Biochemist: This site mixes many arginines with an exposed tryptophan and patches of nonpolar surface. How does a small helical binder satisfy the charges while covering the greasy parts? The target is DNA-directed RNA polymerase subunit beta from Nocardia, possibly just one domain.

Target sequence: MSIDCAAYGIQQTPGRETHFSATRSAASTRYVGTYRSDHGLPAEIDPATGRVAIRAGAIVGFMVPAALGARLRAALERAGEGGGPILAHTRSQTWTFLAQRDSSTDDITARTRRWWRARVSVLTANALIGLPCAGTIDAGRRVWIVAPHSCLRPATSTVIAALDEILSEGMAQ

Starting minibinder, 71 residues: GPLSDAEYEEKLDEVYELGEEVMDADPSVEVFETAQRLAGDFLRVIEENTAETLEIFLELLEELREIERAA

Predicted structure:
Amino acid sequence: MSIDCAAYGIQQTPGRETHFSATRSAASTRYVGTYRSDHGLPAEIDPATGRVAIRAGAIVGFMVPAALGARLRAALERAGEGGGPILAHTRSQTWTFLAQRDSSTDDITARTRRWWRARVSVLTANALIGLPCAGTIDAGRRVWIVAPHSCLRPATSTVIAALDEILSEGMAQ
Amino acid sequence: GPLSDAEYEEKLDEVYELGEEVMDADPSVEVFETAQRLAGDFLRVIEENTAETLEIFLELLEELREIERAA
């Protein structure tokens, strides 16, 4: 969590949301077990929020606006890579595609700087990615667009290629 | 207290606009990864008390501005 300590400075500062975390532990614990056992998602309890999350690393998160996400999903399906997990943050209309890390991840920085104008963010190193946890007060705020069915996920290189394809088509942002 | 939808959209716009300024300065890998993590943290935080998380956001955004200015 070394870089995350800067991003999580609030975790080490007592205060708001500790009460919030305490009220969620039972539901979150059940979901951690399910995500780990059924889908190979290395879920843990986010200590700041008490919610279920995975830590990016072996799994890479591609956060995109929902409209672009619909196009990305279609492109992945055309490439034979549909069915990987896609979650939505409903308030921000942002989708996160979960991908399997590969060697393409190492040059993401150079490739993705211009993607920022399209509001594409790539979560690769220790960033927490919150997972849906039904039966909690955040129900409806995080939902699966495509729920995990197995442990299989598209490769990061495949998602990068699909993003390059749809963004090079002259999509204005 | 928590942000309204309009305030949330405004802050999200500010994050991406500041991120564009940072990216235009050709940042180090560490700064670039920090900016991406900020966006993810903002989205993660929407399910929480946004006042506390907004303060963290503003601190991290200011840190990125200072790194940008020093570059």

Structural biologist: All the structures and outcomes here are computed, and none has been checked by experiment. Each design is compared with the baseline, the best so far. Edited residues are the binder's, and their contact partners are the target's.

Biochemist: Take R44M. In helix 2, Arg44 pairs with target Asp46, lies against Leu128 and hydrogen-bonds to Arg142 through its backbone.

Structural biologist: It ranks about the same, so the baseline stays. Methionine settles on Gly130 and the pose shifts. New contacts from binder Glu33 may offset the lost salt bridge.

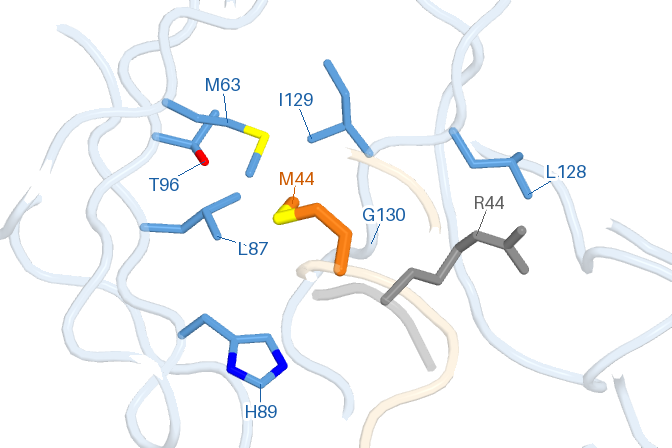
R44M near target Leu128 and Gly130, with the old side chain gray, the new one orange and target residues blue. These views use one predicted model apiece and draw its polar contacts as dashes; the text goes by what most predictions agree on, which may be fewer bonds.

Biochemist: What about L43V? Leu43 rests on target Met63, His89 and Thr94.

Structural biologist: The calculation strongly favors it, and it becomes the baseline. Valine keeps Met63 and His89, while binder Glu33 gains target Thr109. The shorter side chain probably lets helix 2 seat better.

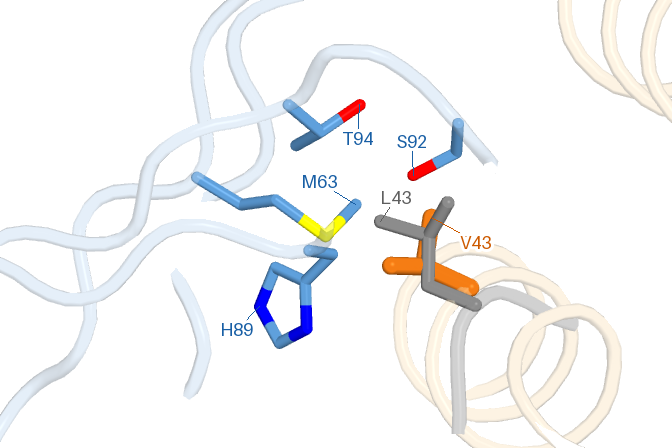
L43V beside target Met63, His89 and Thr94.

Biochemist: And S4E, G19Y, Q36W and I46W together? Ser4 and Ile46 graze target Arg91, and Gly19 grazes Trp116. Gln36 contacts Trp116, Ser121 and Val122, hydrogen-bonding to the Val122 backbone.

Structural biologist: That design ranks far worse, with no reliable placement. Large rings may crowd Trp116, but no single edit can be blamed.

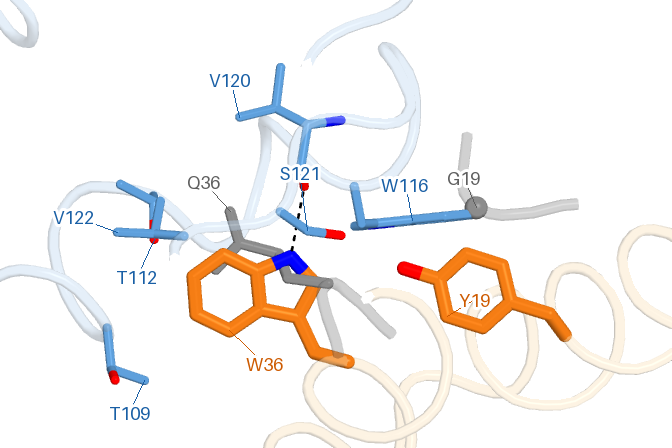
Q36W and G19Y around target Trp116 and Val122.

Biochemist: How does G40L fare? Gly40, in helix 2, only brushes target Met63 and Leu123.

Structural biologist: It ranks worse. Leucine reaches Leu123, but the binder shifts, and its Pro27 and Phe32 lose target Arg113. There seems to be little room for a side chain.

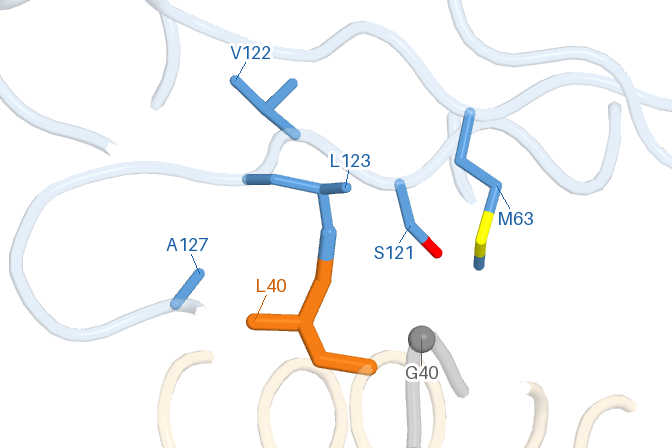
G40L near target Met63 and Leu123.

Biochemist: In helix 1, Tyr8 leans on target Arg91. What does Y8E do?

Structural biologist: The predicted effect is neutral, and tyrosine stays. Glutamate forms a salt bridge with Arg91, while binder Asp24 loses its bridge to target Arg117, perhaps an even trade.

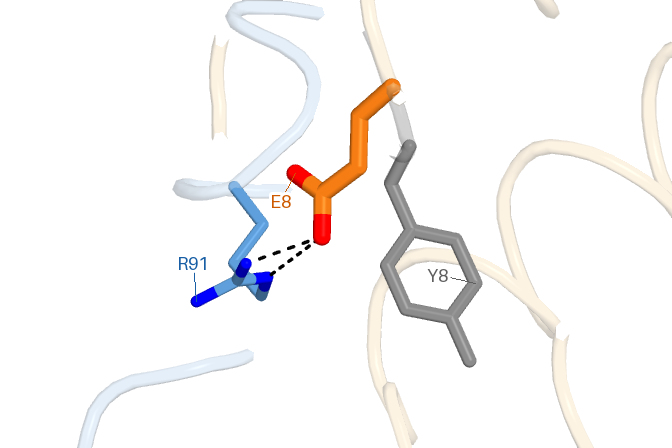
Y8E beside target Arg91.

Biochemist: What about Q36Y alone, replacing the glutamine against target Trp116, Ser121 and Val122?

Structural biologist: It is computed to be highly unfavorable. Tyrosine keeps those partners and adds Thr112 and a hydrogen bond to the Val120 backbone. However, binder Phe32 loses Trp116, and binder Pro27 no longer packs against Arg113. The ring may gain its contacts by displacing its neighbors.

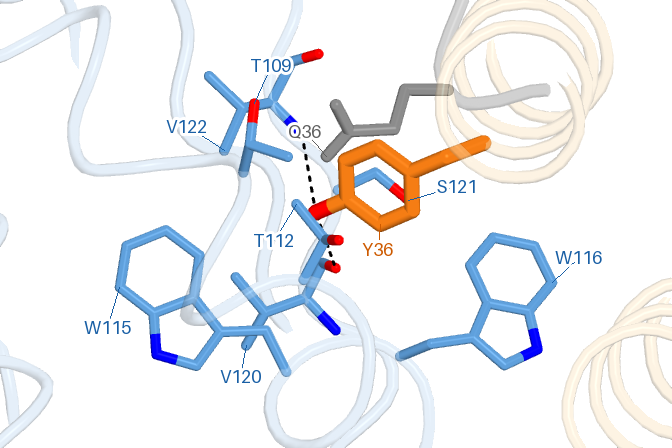
Q36Y among target Thr112, Trp116, Val120 and Val122.

Biochemist: Val29, early in helix 2, sits on target Thr109. And V29L?

Structural biologist: By the model, that design is much less likely to bind. Leucine still meets Thr109, but the same packing by binder Pro27 and Phe32 disappears. Extra length may push this end of the helix outward.

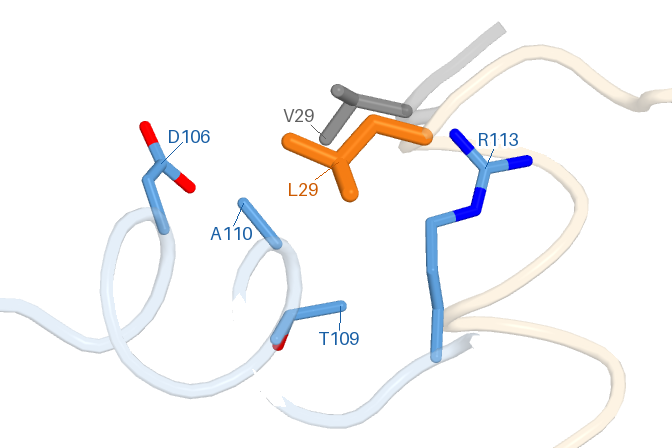
V29L near target Thr109 and Arg113, with the old binder laid onto the new pose.

Biochemist: Consider D5Q, E20Y, E48N and N49Q. Asp5, Glu20 and Glu48 pair with target Arg91, Arg117 and Arg51, respectively, and Asn49 touches Arg91.

Structural biologist: The calculation strongly disfavors the set. In a shifted pose, Gln5 hydrogen-bonds to Arg91, Tyr20 lies on Trp116 and Arg117, Asn48 turns to Arg141, and Gln49 has no lasting partner. Losing the salt bridges is a plausible shared cause.

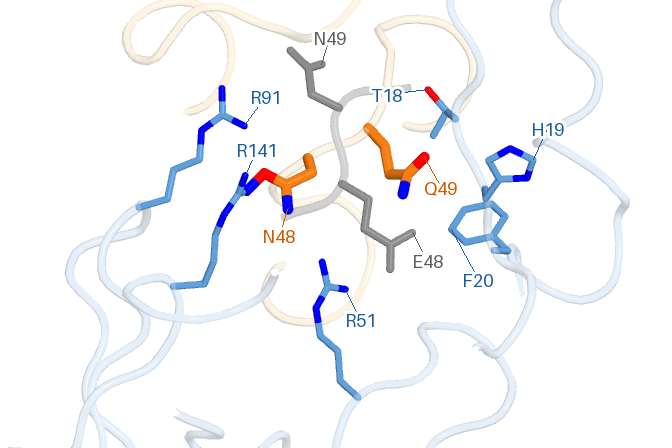
E48N and N49Q near target Arg51, Arg91 and Arg141, with the old binder laid onto the new pose.

Biochemist: And D5E, D13S, D41F and I46E? Asp5 and Asp13 pair with target Arg91 and Arg119, while Asp41 skims Leu128 and Ile46 skims Arg91.

Structural biologist: The predicted effect is strongly negative, and no dependable pose emerges. Removing the charge opposite Arg119 could contribute, though the edits cannot be separated.

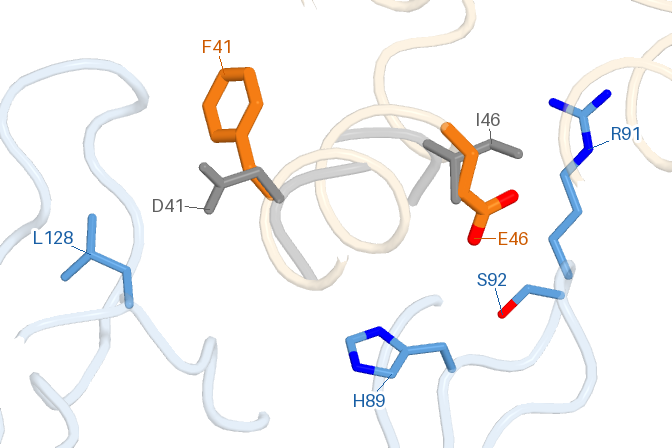
I46E and D41F near target Arg91 and Leu128.

Biochemist: What of F32K? In helix 2, Phe32 covers target Thr109, Arg113 and Trp116.

Structural biologist: It ranks far better and becomes the baseline. Lysine lies along Thr109 and Thr112 and hydrogen-bonds to the Thr109 backbone. Binder Met23 and Gln36 gain Thr112 and binder Ala35 gains Trp116, although binder Pro27 loses Arg113. A slender, flexible chain may let its neighbors close in.

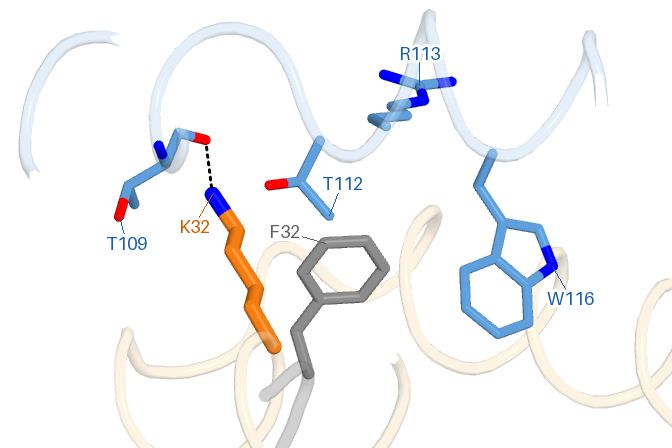
F32K among target Thr109, Thr112, Arg113 and Trp116.

Biochemist: Ile46 now hydrogen-bonds to target Arg91 through its backbone. What happens with I46G?

Structural biologist: The ranking hardly moves, and the baseline holds. Glycine keeps that bond, although some nearby polar contacts go, suggesting that the side chain matters little.

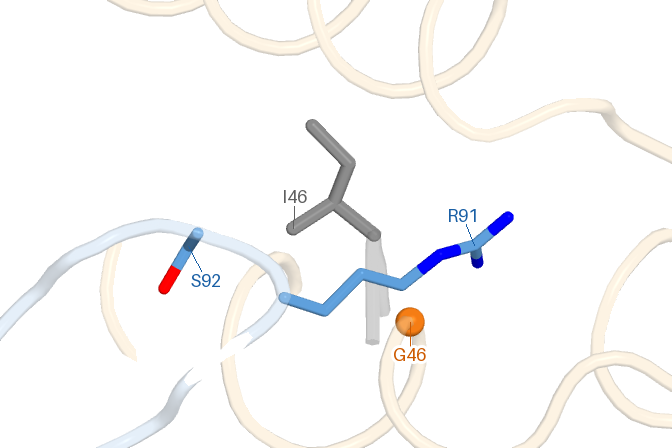
I46G beside target Arg91 and Ser92.

Biochemist: Take Y8L, G19Y, M23Q and V43S. Tyr8 touches target Arg91, and Gly19 brushes Trp116. Met23 covers Thr112, Arg113 and Trp116, while Val43 meets Met63, His89 and Ser92.

Structural biologist: This design is computed to be very unfavorable and has no trustworthy pose. Polar replacements at 23 and 43 may weaken the packing, or tyrosine may crowd Trp116.

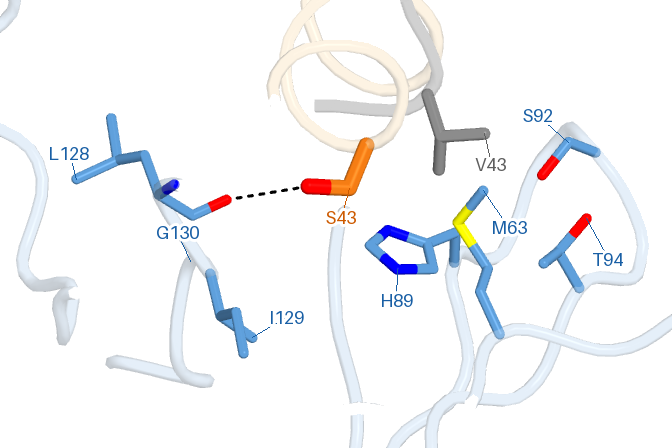
V43S near target Met63, His89 and Ser92.

Biochemist: And N49D? Asn49, in the loop after helix 2, touches and hydrogen-bonds to target Arg91.

Structural biologist: It ranks far worse. Aspartate makes a salt bridge with Arg91, but binder Ser4 loses its backbone bond to that arginine, and binder Val29 and Gln36 lose Thr109 and Thr112. The new charge may redirect an arginine that is already well engaged.

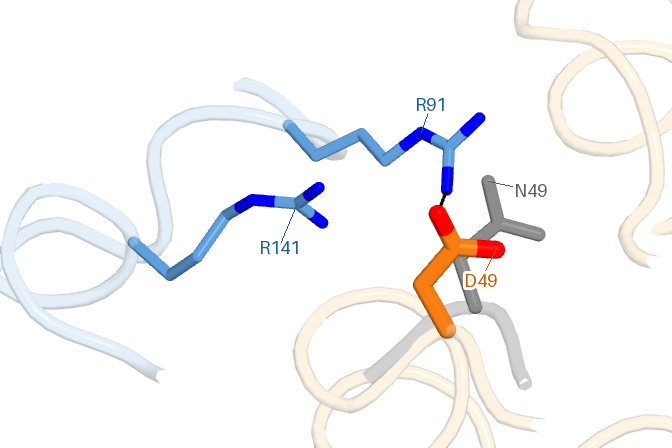
N49D near target Arg91 and Arg141.

Biochemist: What about D13E, A35V, I46G and E68A? Asp13 pairs with target Arg119, Ala35 touches Trp116, and the Ile46 backbone bonds to Arg91. Glu68, in helix 3, has no regular partner.

Structural biologist: The predicted effect is positive, and all four enter the baseline. Each position keeps its partners, with Ala68 still having none. Glutamate's reach or valine's fuller cover of Trp116 might help, but neither is tested alone.

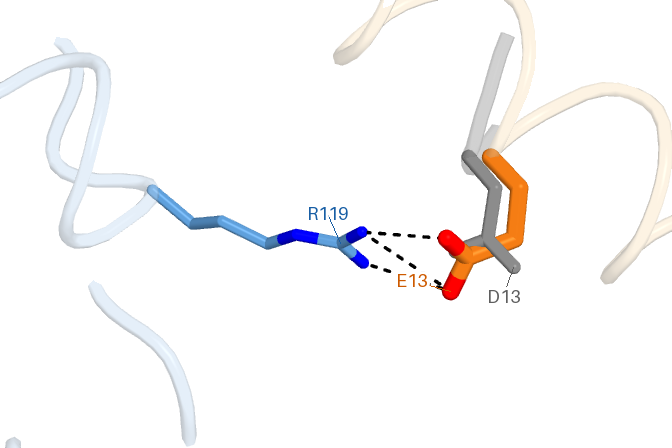
D13E opposite target Arg119.

Biochemist: How about Y8F, V29I, E33R and V35M? Tyr8 rests on target Arg91 and Ser92, Val29 on Thr109, and Val35 on Trp116. Glu33 skims Thr105, Thr124 and Ala125.

Structural biologist: The calculation heavily disfavors them. Phe8 keeps its partners, Ile29 and Arg33 only graze Thr109, and Met35 adds a backbone hydrogen bond to Trp116. Binder Tyr16 loses its own bond to Trp116, and binder Glu20 its bridge to Arg117. Added bulk may disturb that region, though the responsible edit is unclear.

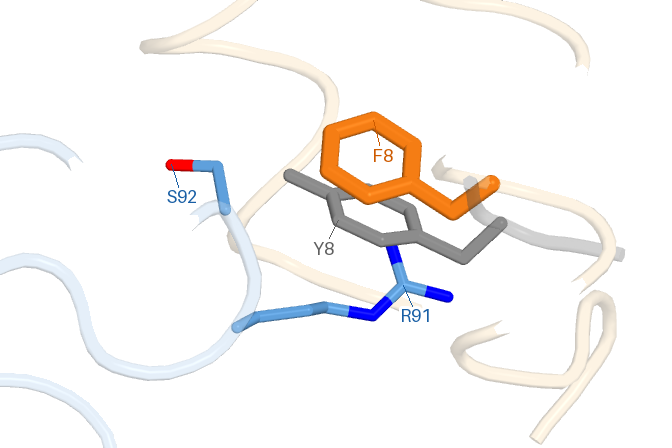
Y8F beside target Arg91 and Ser92.

Biochemist: And G19F, E20W, A39Y and V43D? Gly19 brushes target Trp116, Ala39 rests on it, Glu20 pairs with Arg117, and Val43 meets Met63, His89 and Ser92.

Structural biologist: The model finds binding far less likely and cannot place the binder convincingly. Crowding at Trp116, a lost salt bridge and an acid against Met63 are all possible causes.

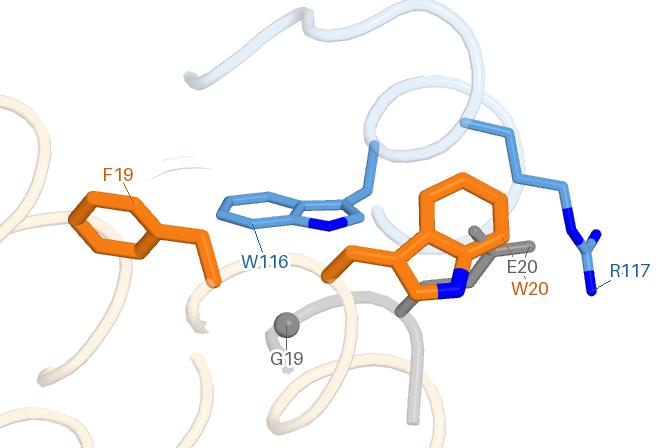
E20W and G19F near target Trp116 and Arg117, with the variant laid onto the earlier design's pose.

Biochemist: Consider L12Q, V29P, E48D and E55R. Leu12 touches target Ser92, and Val29 touches Thr109. Glu48 lies on Thr49 and pairs with Arg24 and Arg51, while Glu55 has no stable contact.

Structural biologist: It ranks about level, so the baseline is unchanged. Gln12 and Arg55 hydrogen-bond to the backbones of Ser92 and Glu17, Pro29 keeps Thr109, and Asp48 adds a salt bridge with Arg142. The contacts don't explain why these additions bring no gain.

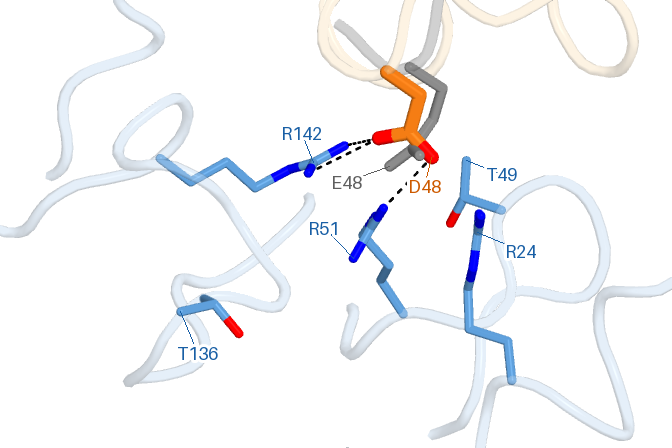
E48D among target Arg24, Thr49, Arg51 and Arg142.

Biochemist: Which design ranks best overall?

Structural biologist: The one carrying L43V, F32K, D13E, A35V, I46G and E68A. It ranks far better than the start, and its interface is predicted with confidence.

Its sequence: GPLSDAEYEEKLEEVYELGEEVMDADPSVEVKETVQRLAGDFVRVGEENTAETLEIFLELLEELREIARAA

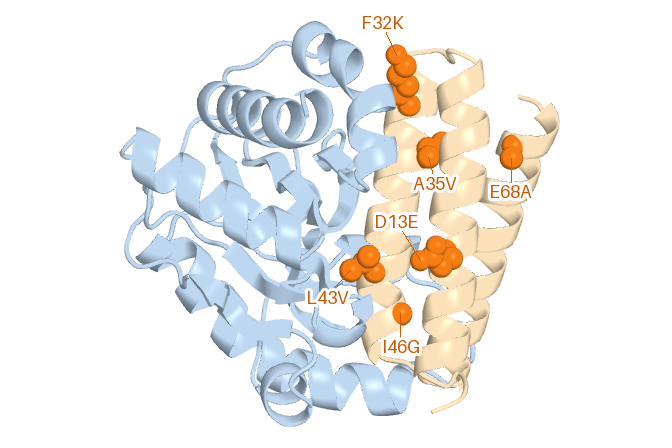
The whole final complex, with the target pale blue, the binder pale orange and side chains that differ from the start as orange spheres.

Biochemist: So what does this target want from a binder?

Structural biologist: The predictions favor close packing around target Trp116, supplied by binder Tyr16, Met23, Val35, Gln36 and Ala39, with Gln36 also bonding to the Val122 backbone. The clearest single gains come from a compact valine at binder position 43, against Met63 and His89, and a lysine at 32, along Thr109 and Thr112.

Around that core, the favored design places acids at binder positions 5, 13, 20, 24, 47 and 48 opposite target arginines. Positions 8, 44 and 46 each tolerate a substitution.

The predictions argue against leucine at 29 or 40, tyrosine at 36 and aspartate at 49. Less certainly, because those edits come in groups, they disfavor rings at 19 and 39, polar residues at 43 and removal of the paired acids. An added contact is best judged by what it costs the rest of the modelled interface.